The target is an alkyl sulfatase C-terminal domain-containing protein from Paraglaciecola.

Target sequence: MKRASFISIDDEDVDLILSFALEDEALGVRSLILMRTPKFESLVIEEERGVRVSLEGQETDEEDSMLVRVTLSSKDIEIATMTGIYKVDLSKVGKAELDSVYPFLQKMNFDNKFEISHA

Starting nanobody binder, numbered sequentially along the chain: QVQLQESGGGLVQPGGSLRLSCAASGSISNIRPLGWYRQDPGKGRELVALIFRVQFTLYAGSVKGRFTISRDNAKNTVYLEMSSLKPEDTAVYYCNAIIRRGSRGEVEFWGQGTQVTVSS

Structure prediction before any mutation:
């Protein structure tokens, strides 16, 4: 389980972004990014609409990088995609940042493209 | 304040390939999205592909699996690699960038366009 040093939220007309700055032994920090682009989704097929998940420095983006489920607890978050699962330790993340995560996930999920669960 | 210049268009036979380039006058590292649109005469511009970050791309259904958008931040260049070209891909292709200006919202920049013609 990788630990997040902080999180970042971008709530813009062009894109909605939730980022986790993951501690990395080699790079210091790697970004796990959840992104959605509602403004442009009407221009693509239904199967490609939703939240995409990427880890900075990974290989080519794939269709099965789509978010399927988020499980949120007081100390961590599990991010399940079509191809894998990311488990993130939130113990270093400040309270104000943590309090913003669930409402932002609900905003990203305005049409129920993924499941949000509490652990 | 970003100037975009497309190149790489031309005439190609059905089933052929082309690579379009879009050179930017400044850094593209913080620009998202960058994209390609295309336009038939008498119609509006339609989305072809967008790239937000290296691994975050969107494609129009008609080109998915045949076209690949990429960006080279070091060269300030966006590419569109087109394969399995069809006559219906014939259009003027435009490069696009959206730049955020804080509280002033977003500003769009367009290139001049490059013609792609797919004909037997």
């Amino acid at each position: 389980m990788k630990r997040a040093s902080f999180i970042s939220i971008d709530d813009e007309d062009v894109d909605l972004i939730l980022s986790f700055a993951l501690e990395d032994e080699a790079l210091g920090v790697r970004s796990l990014i959840l992104m959605r682009t509602p403004k442009f989704e009407s221009l693509v097929i239904e199967e490609e609409r939703g939240v995409r998940v990427s880890l900075e420095g990974q290989e080519t983006d794939e269709e099965d990088s789509m978010l399927v489920r988020v499980t949120l607890s007081s100390k961590d978050i599990e991010i399940a995609t079509m191809t894998g699962i990311y488990k993130v330790d939130l113990s270093k993340v400040g309270k104000a940042e943590l309090d913003s995560v669930y409402p932002f996930l609900q905003k990203m999920n305005f049409d129920n493209k993924f499941e949000i669960s509490h652990a | 304040q970003v100037q975009l210049q497309e190149s790489g268009g031309g005439l190609v036979q059905p089933g052929g390939s082309l690579r379009l380039s879009c050179a930017a006058s400044g850094s593209i590292s913080n620009i998202r999205p960058l994209g390609w649109y295309r336009q038939d005469p008498g119609k509006g511009r339609e989305l072809v592909a967008l790239i937000f970050r290296v691994q975050f791309t969107l494609y129009a259904g008609s080109v998915k699996g045949r076209f690949t958008i990429s960006r080279d931040n070091a060269k300030n260049t966006v590419y569109l690699e087109m394969s399995s070209l069809k006559p219906e891909d014939t259009a003027v292709y435009y490069c696009n960038a959206i730049i955020r200006r804080g509280s002033r919202g977003e500003v769009e920049f367009w290139g001049q366009g490059t013609q792609v013609t797919v004909s037997s």

All structures and effects here come from computational prediction and may not match real binding.

We begin with Val54→His in the binder's CDR2, where valine makes no lasting contact with the target. Incorporating it is predicted to boost affinity. Histidine packs against target Ile33, probably reaching a surface that valine is too short to cover. This variant becomes the reference, the best design so far, on which we build and against which we compare.

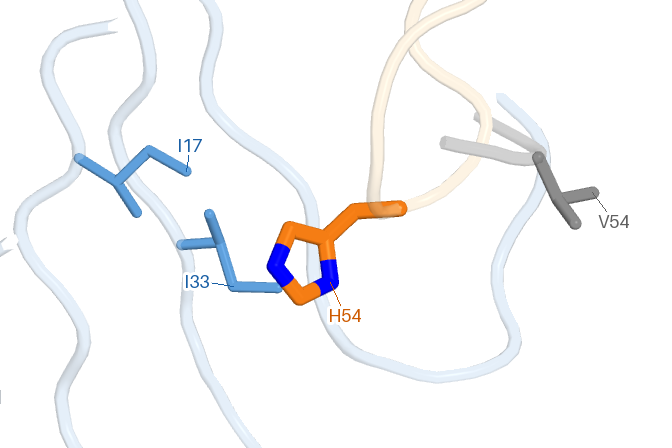
Val54→His near target Ile17 and Ile33, with the old side chain gray and overlaid on the new pose, the new one orange and target residues blue. These views use one predicted model apiece and draw its polar contacts as dashes; the text goes by what most predictions agree on, which may be fewer bonds.

Next comes Arg53→Trp + Phe56→Asp + Leu58→His + Ile98→Phe. Arg53 forms salt bridges with target Asp10 and Asp15, while the other three pack against the target: Phe56 on Ile33, Met35, Arg52 and Ser54, Leu58 on Val44, and Ile98 on Phe40. Predicted binding deteriorates sharply. No reliable complex emerges, and we cannot assign blame among four simultaneous mutations.

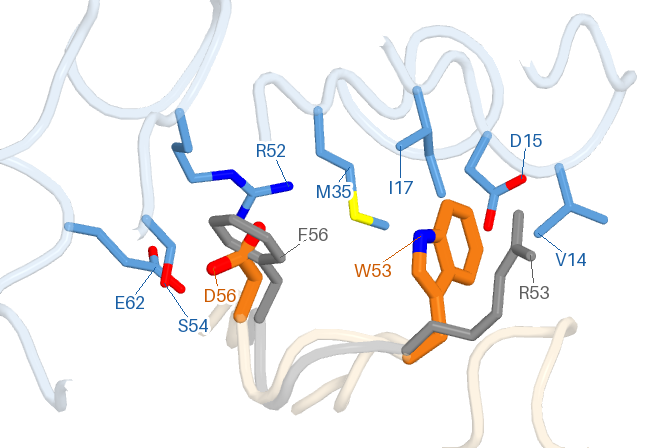
Phe56→Asp and Arg53→Trp, overlaid on the reference pose near target Asp15, Ile17, Met35 and Arg52.

Now consider Pro33→Ala + Arg101→Ile + Glu106→Tyr + Val107→Glu. Pro33 touches target Phe40, and positions 101 and 107 have no steady contacts. Glu106 touches target Val14 and pairs with Lys39, but lies near the like-charged Asp13. This combination is expected to raise affinity. Tyr106 packs on Val14 and Lys39 and hydrogen-bonds to the latter, while Ala33 loses its contact. Relief of charge repulsion may help, though no mutation is isolated. All four enter the reference.

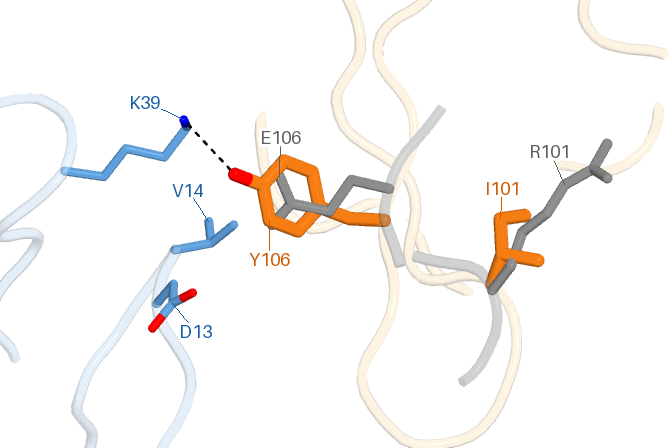
Glu106→Tyr and Arg101→Ile, with target Asp13, Val14 and Lys39.

Phe52→Leu alters a CDR2 residue resting on target Met35, Thr37 and Phe40. With this variant, binding is expected to increase over the reference. Leucine keeps all three contacts, binder Ala33 meets Phe40, and binder Arg53 gains target Glu12 and Ile17, although Arg32 loses its bridge to target Asp15. The smaller side chain may let its neighbours settle closer. We keep it.

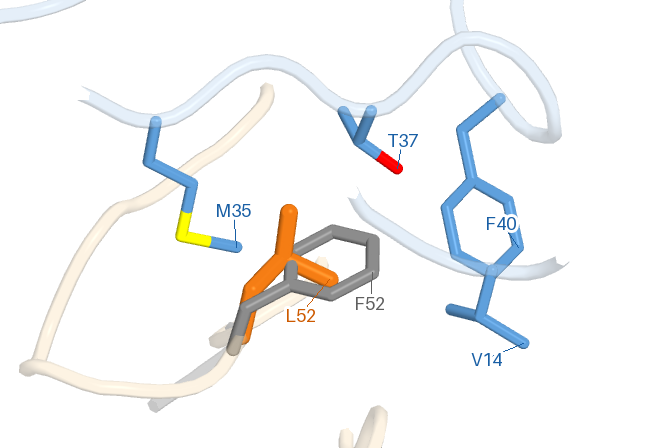
Phe52→Leu against target Met35, Thr37 and Phe40.

Leu52→Phe + Phe56→Leu + Arg100→Thr + Tyr106→Phe changes both CDR2 packing residues just discussed and two CDR3 residues that engage target Glu12, by a salt bridge and a hydrogen bond respectively. Incorporating these mutations is predicted to reduce affinity greatly. Thr100 makes no steady contact, Phe106 lacks the bonding hydroxyl, and Leu56 loses target Ile33 and Ser54. Binder Arg53 also releases Glu12. Undoing the previous gain and loosening the hold on Glu12 may both contribute.

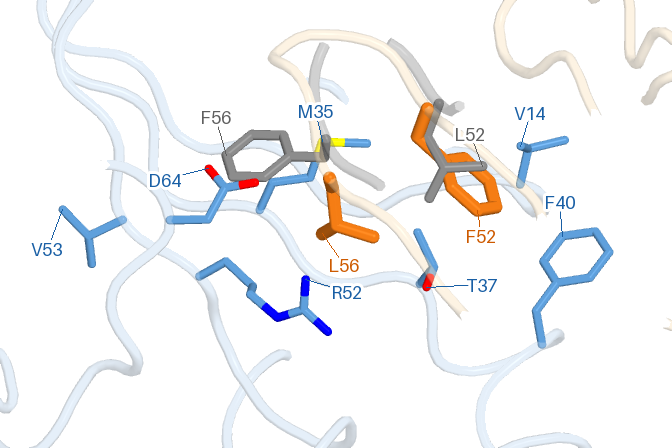
Phe56→Leu and Leu52→Phe near target Met35, Thr37, Phe40 and Arg52.

Take Leu52→Ile + Arg53→Gln + Ile98→Val + Tyr106→Phe. Leu52 and Ile98 both touch target Phe40, Arg53 bridges target Asp10, Glu12 and Asp15, and Tyr106 bonds to Glu12. Modelled binding deteriorates severely. The binder cannot be placed with confidence. Removing a positive charge from that acidic cluster is a plausible cause, but only one of several.

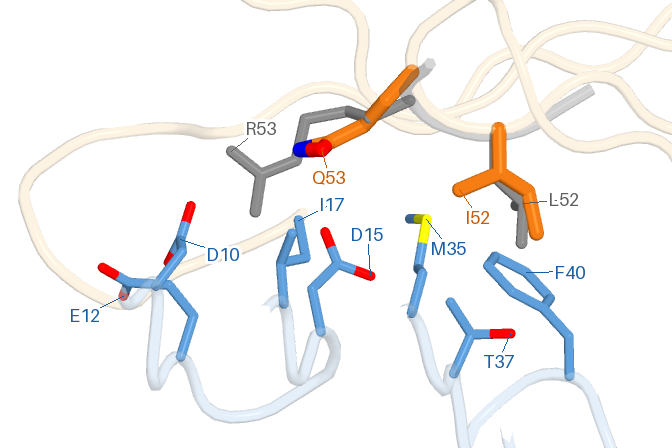
Arg53→Gln and Leu52→Ile near target Asp10, Glu12, Asp15 and Met35.

Arg32→Asn replaces a CDR1 residue that packs on target Glu12 and forms a salt bridge with it. The mutation is expected to lower affinity substantially. Asparagine touches target Val14 and hydrogen-bonds to Asp15, but these neutral contacts apparently cannot replace the charge pair.

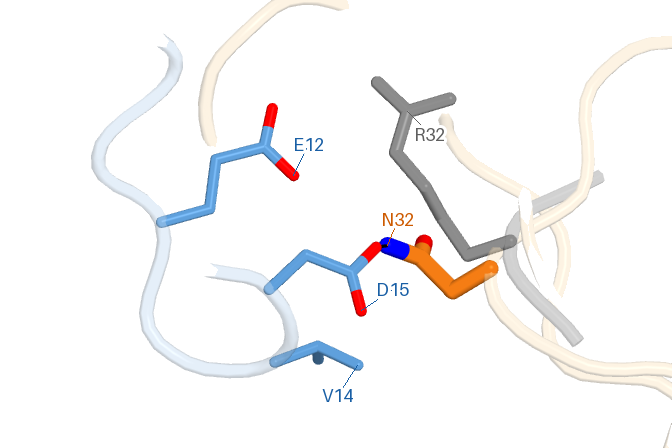
Arg32→Asn with target Glu12, Val14 and Asp15.

Phe56→Lys changes the ring lying across target Ile33, Met35, Arg52 and Ser54. Here binding is expected to fall far below the reference. Lysine retains Met35, hydrogen-bonds to Ser54 and forms a salt bridge with target Asp64, yet loses Ile33 and Arg52. Broad aromatic packing seems worth more here than a new charge pair.

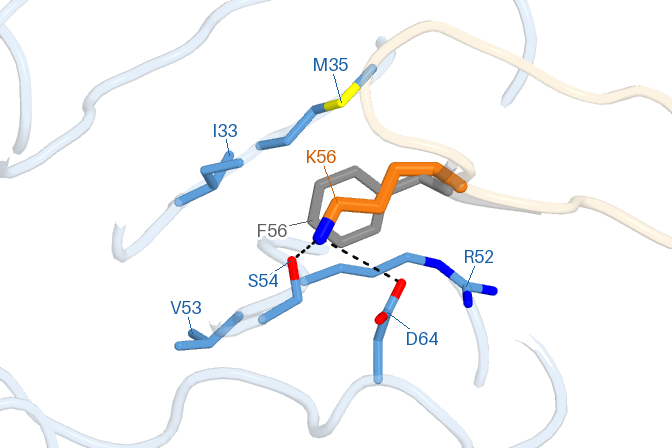
Phe56→Lys among target Ile33, Met35, Arg52, Ser54 and Asp64.

Arg32→Thr returns to the CDR1 partner of target Glu12. Incorporating it is predicted to reduce affinity sharply. Threonine touches only target Val14, and binder Arg53 also loses Glu12. Two short, neutral replacements now suggest that this position needs arginine's reach, its charge, or both.

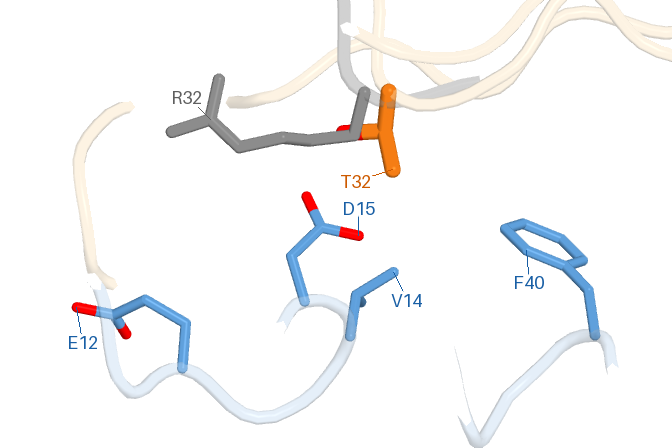
Arg32→Thr near target Glu12, Val14 and Asp15.

His54→Tyr exchanges the ring that now packs on target Ile17 and Ile33. Predicted binding remains comparable. Tyrosine touches the same two isoleucines, so either ring seems able to cover them. The reference keeps histidine.

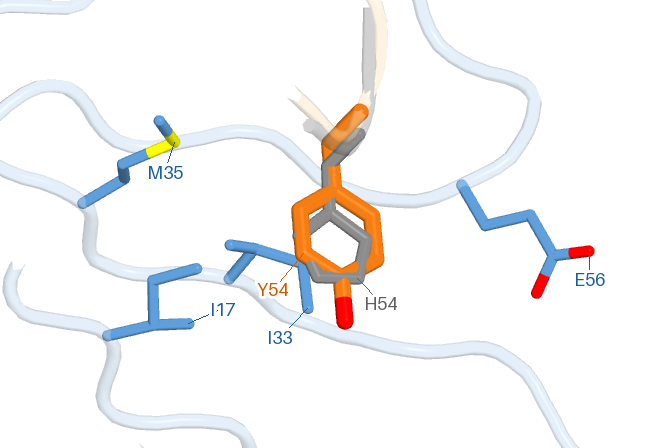
His54→Tyr beside target Ile17, Ile33 and Glu56.

Leu58→Asn affects a CDR2 side chain packed against target Thr37 and Phe40. It is expected to lower affinity greatly. The prediction offers no dependable bound arrangement. Asparagine is close to leucine in size, so the likely problem is a polar amide against a largely nonpolar surface.

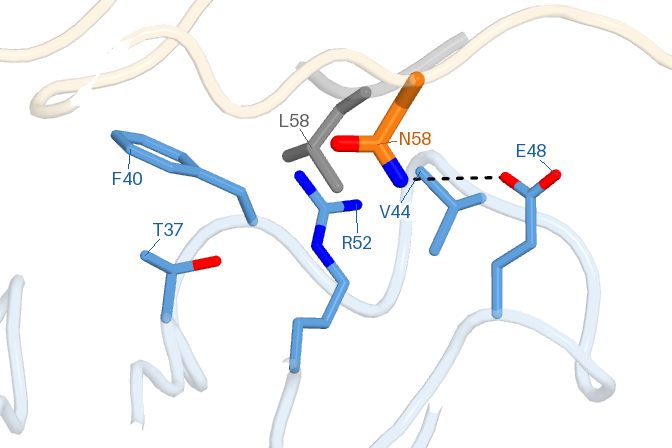
Leu58→Asn near target Thr37, Phe40 and Val44.

In Leu50→Val + Arg53→Asp + Thr57→Asp + Tyr106→Ala, the original residues respectively touch target Phe40, bridge the acidic cluster, hydrogen-bond through the backbone to target Arg52, and contact target Glu12 and Val14. Binding is expected to drop far below the reference. No trustworthy complex is obtained. Aspartate at binder position 53 would probably repel the cluster, though the other mutations may share responsibility.

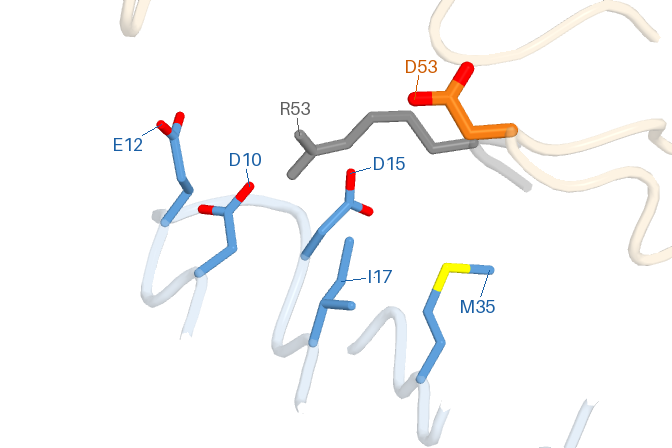
Arg53→Asp near target Asp10, Glu12 and Asp15.

Ile98→Phe, seen earlier in a combination, now appears alone. In the reference, this CDR3 isoleucine touches only target Phe40. Incorporating the mutation is predicted to boost affinity. Phenylalanine spans target Val14, Lys39 and Phe40, and binder Tyr37 gains contact with target Leu43. The larger ring probably fills spare room, showing that a useful mutation can be hidden within a poor combination. This becomes the reference.

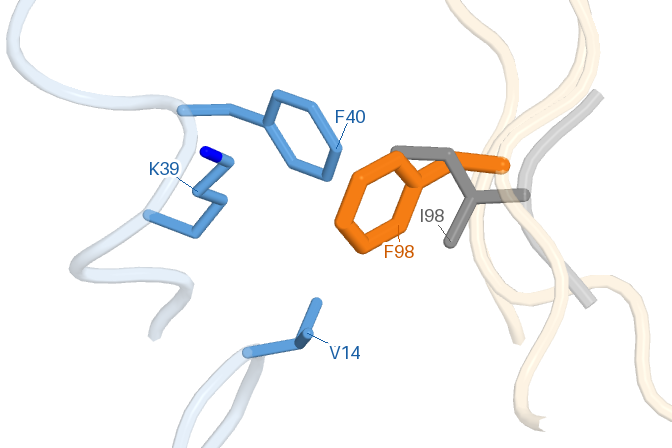
Ile98→Phe with target Val14, Lys39 and Phe40.

Leu34→Met changes a CDR1 residue with no steady target contact. Modelled binding deteriorates markedly. Methionine makes no contact either, but binder Arg53 loses its bridge to target Glu12, and Phe98 leaves target Val14. Direct contacts cannot explain this; Leu34 may support the shape of the binding loops.

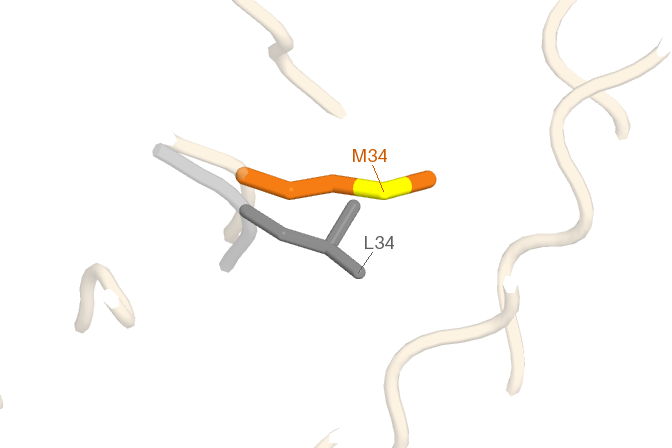
Leu34→Met, with no target residue close enough to draw.

Arg100→Thr, also now alone, replaces a CDR3 residue that packs and pairs with target Glu12. It is expected to lower affinity. Threonine only grazes target Val14, and binder Arg53 and Tyr106 lose their bonds to Glu12 as well. Arg100 may therefore help organize the group around this glutamate.

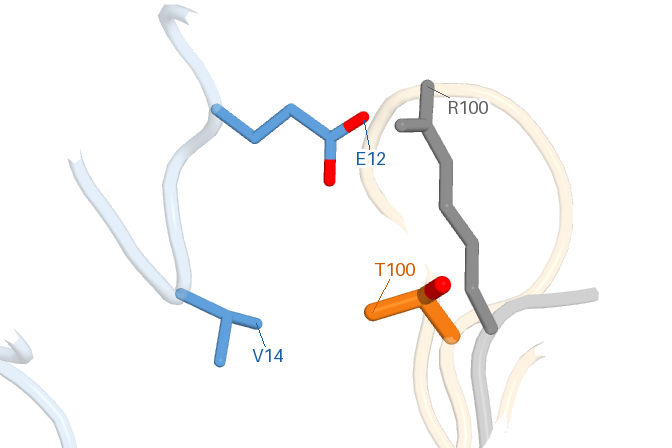
Arg100→Thr near target Glu12 and Val14.

Gly105→Glu adds a side chain at a CDR3 position with no lasting contact. Binding is expected to stay about level with the reference. The glutamate does not engage the target, which probably explains the tolerance. Neighbouring Arg104 gains a salt bridge to target Asp13 without clear benefit, and the reference keeps glycine.

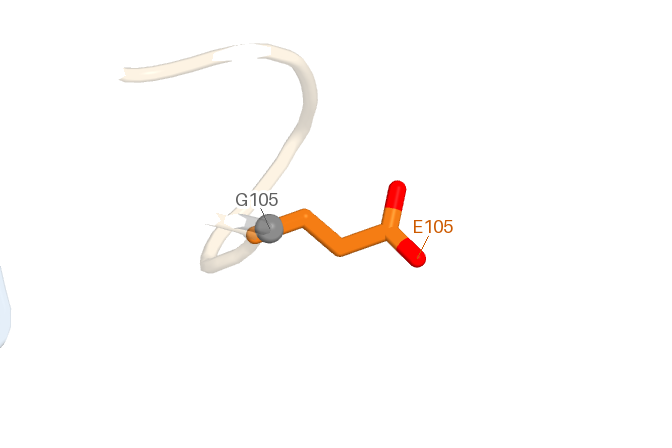
Gly105→Glu, with no target residue near enough to show.

His54→Gly removes a ring that packs on target Ile17 and Ile33 and, in the current reference, hydrogen-bonds to target Glu56. Incorporating it is predicted to reduce affinity greatly. Glycine makes no steady contact, and binder Arg53 loses target Glu12 and Asp15. Together with the valine and tyrosine results, this suggests that the site prefers a ring, which may also steady Arg53.

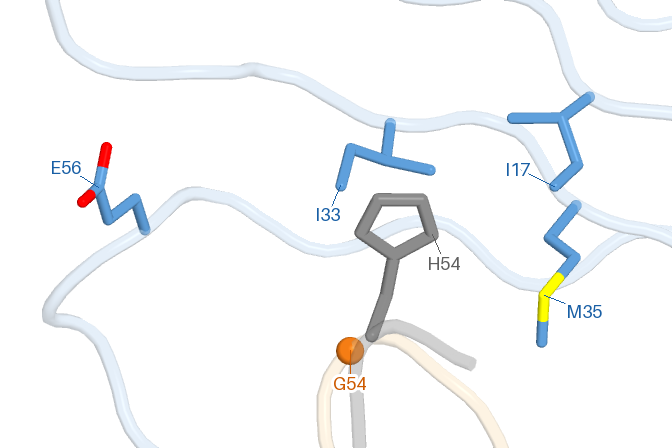
His54→Gly near target Ile17, Ile33 and Glu56.

The best design overall carries Pro33→Ala + Phe52→Leu + Val54→His + Ile98→Phe + Arg101→Ile + Glu106→Tyr + Val107→Glu. It is predicted to bind far better than the starting nanobody, with a confidently modelled interface.

Its sequence: QVQLQESGGGLVQPGGSLRLSCAASGSISNIRALGWYRQDPGKGRELVALILRHQFTLYAGSVKGRFTISRDNAKNTVYLEMSSLKPEDTAVYYCNAFIRIGSRGYEEFWGQGTQVTVSS

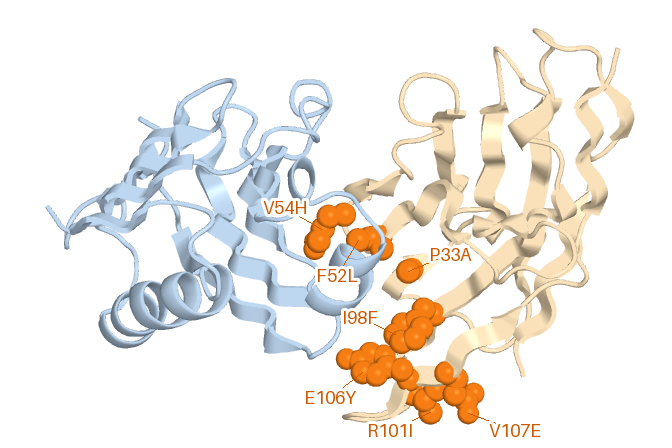
The final complex, with the target pale blue, the binder pale orange and side chains that differ from the start as orange spheres.

For this target, the predictions favor positive charge facing the acidic cluster of Asp10, Glu12 and Asp15. Binder Arg32, Arg53 and Arg100 supply it, and Tyr106 adds a hydrogen bond to Glu12. The evidence is direct for positions 32 and 100, whereas 53 and 106 change only in combinations.

They also favor nonpolar packing around target Phe40, with leucine at binder positions 52 and 58 and phenylalanine at 98, accompanied by Ala33 and Leu50. Histidine or tyrosine at binder position 54 covers target Ile17 and Ile33, and phenylalanine at 56 suits target Met35 and Arg52. From the framework, Tyr37 and Leu47 touch target Leu43 and Lys64 pairs with target Glu48, though no variant tests them.

The predictions argue against short neutral replacements for the arginines, charge at binder position 56, polarity at 58, glycine at 54, and methionine in place of Leu34, which seems to matter without touching the target.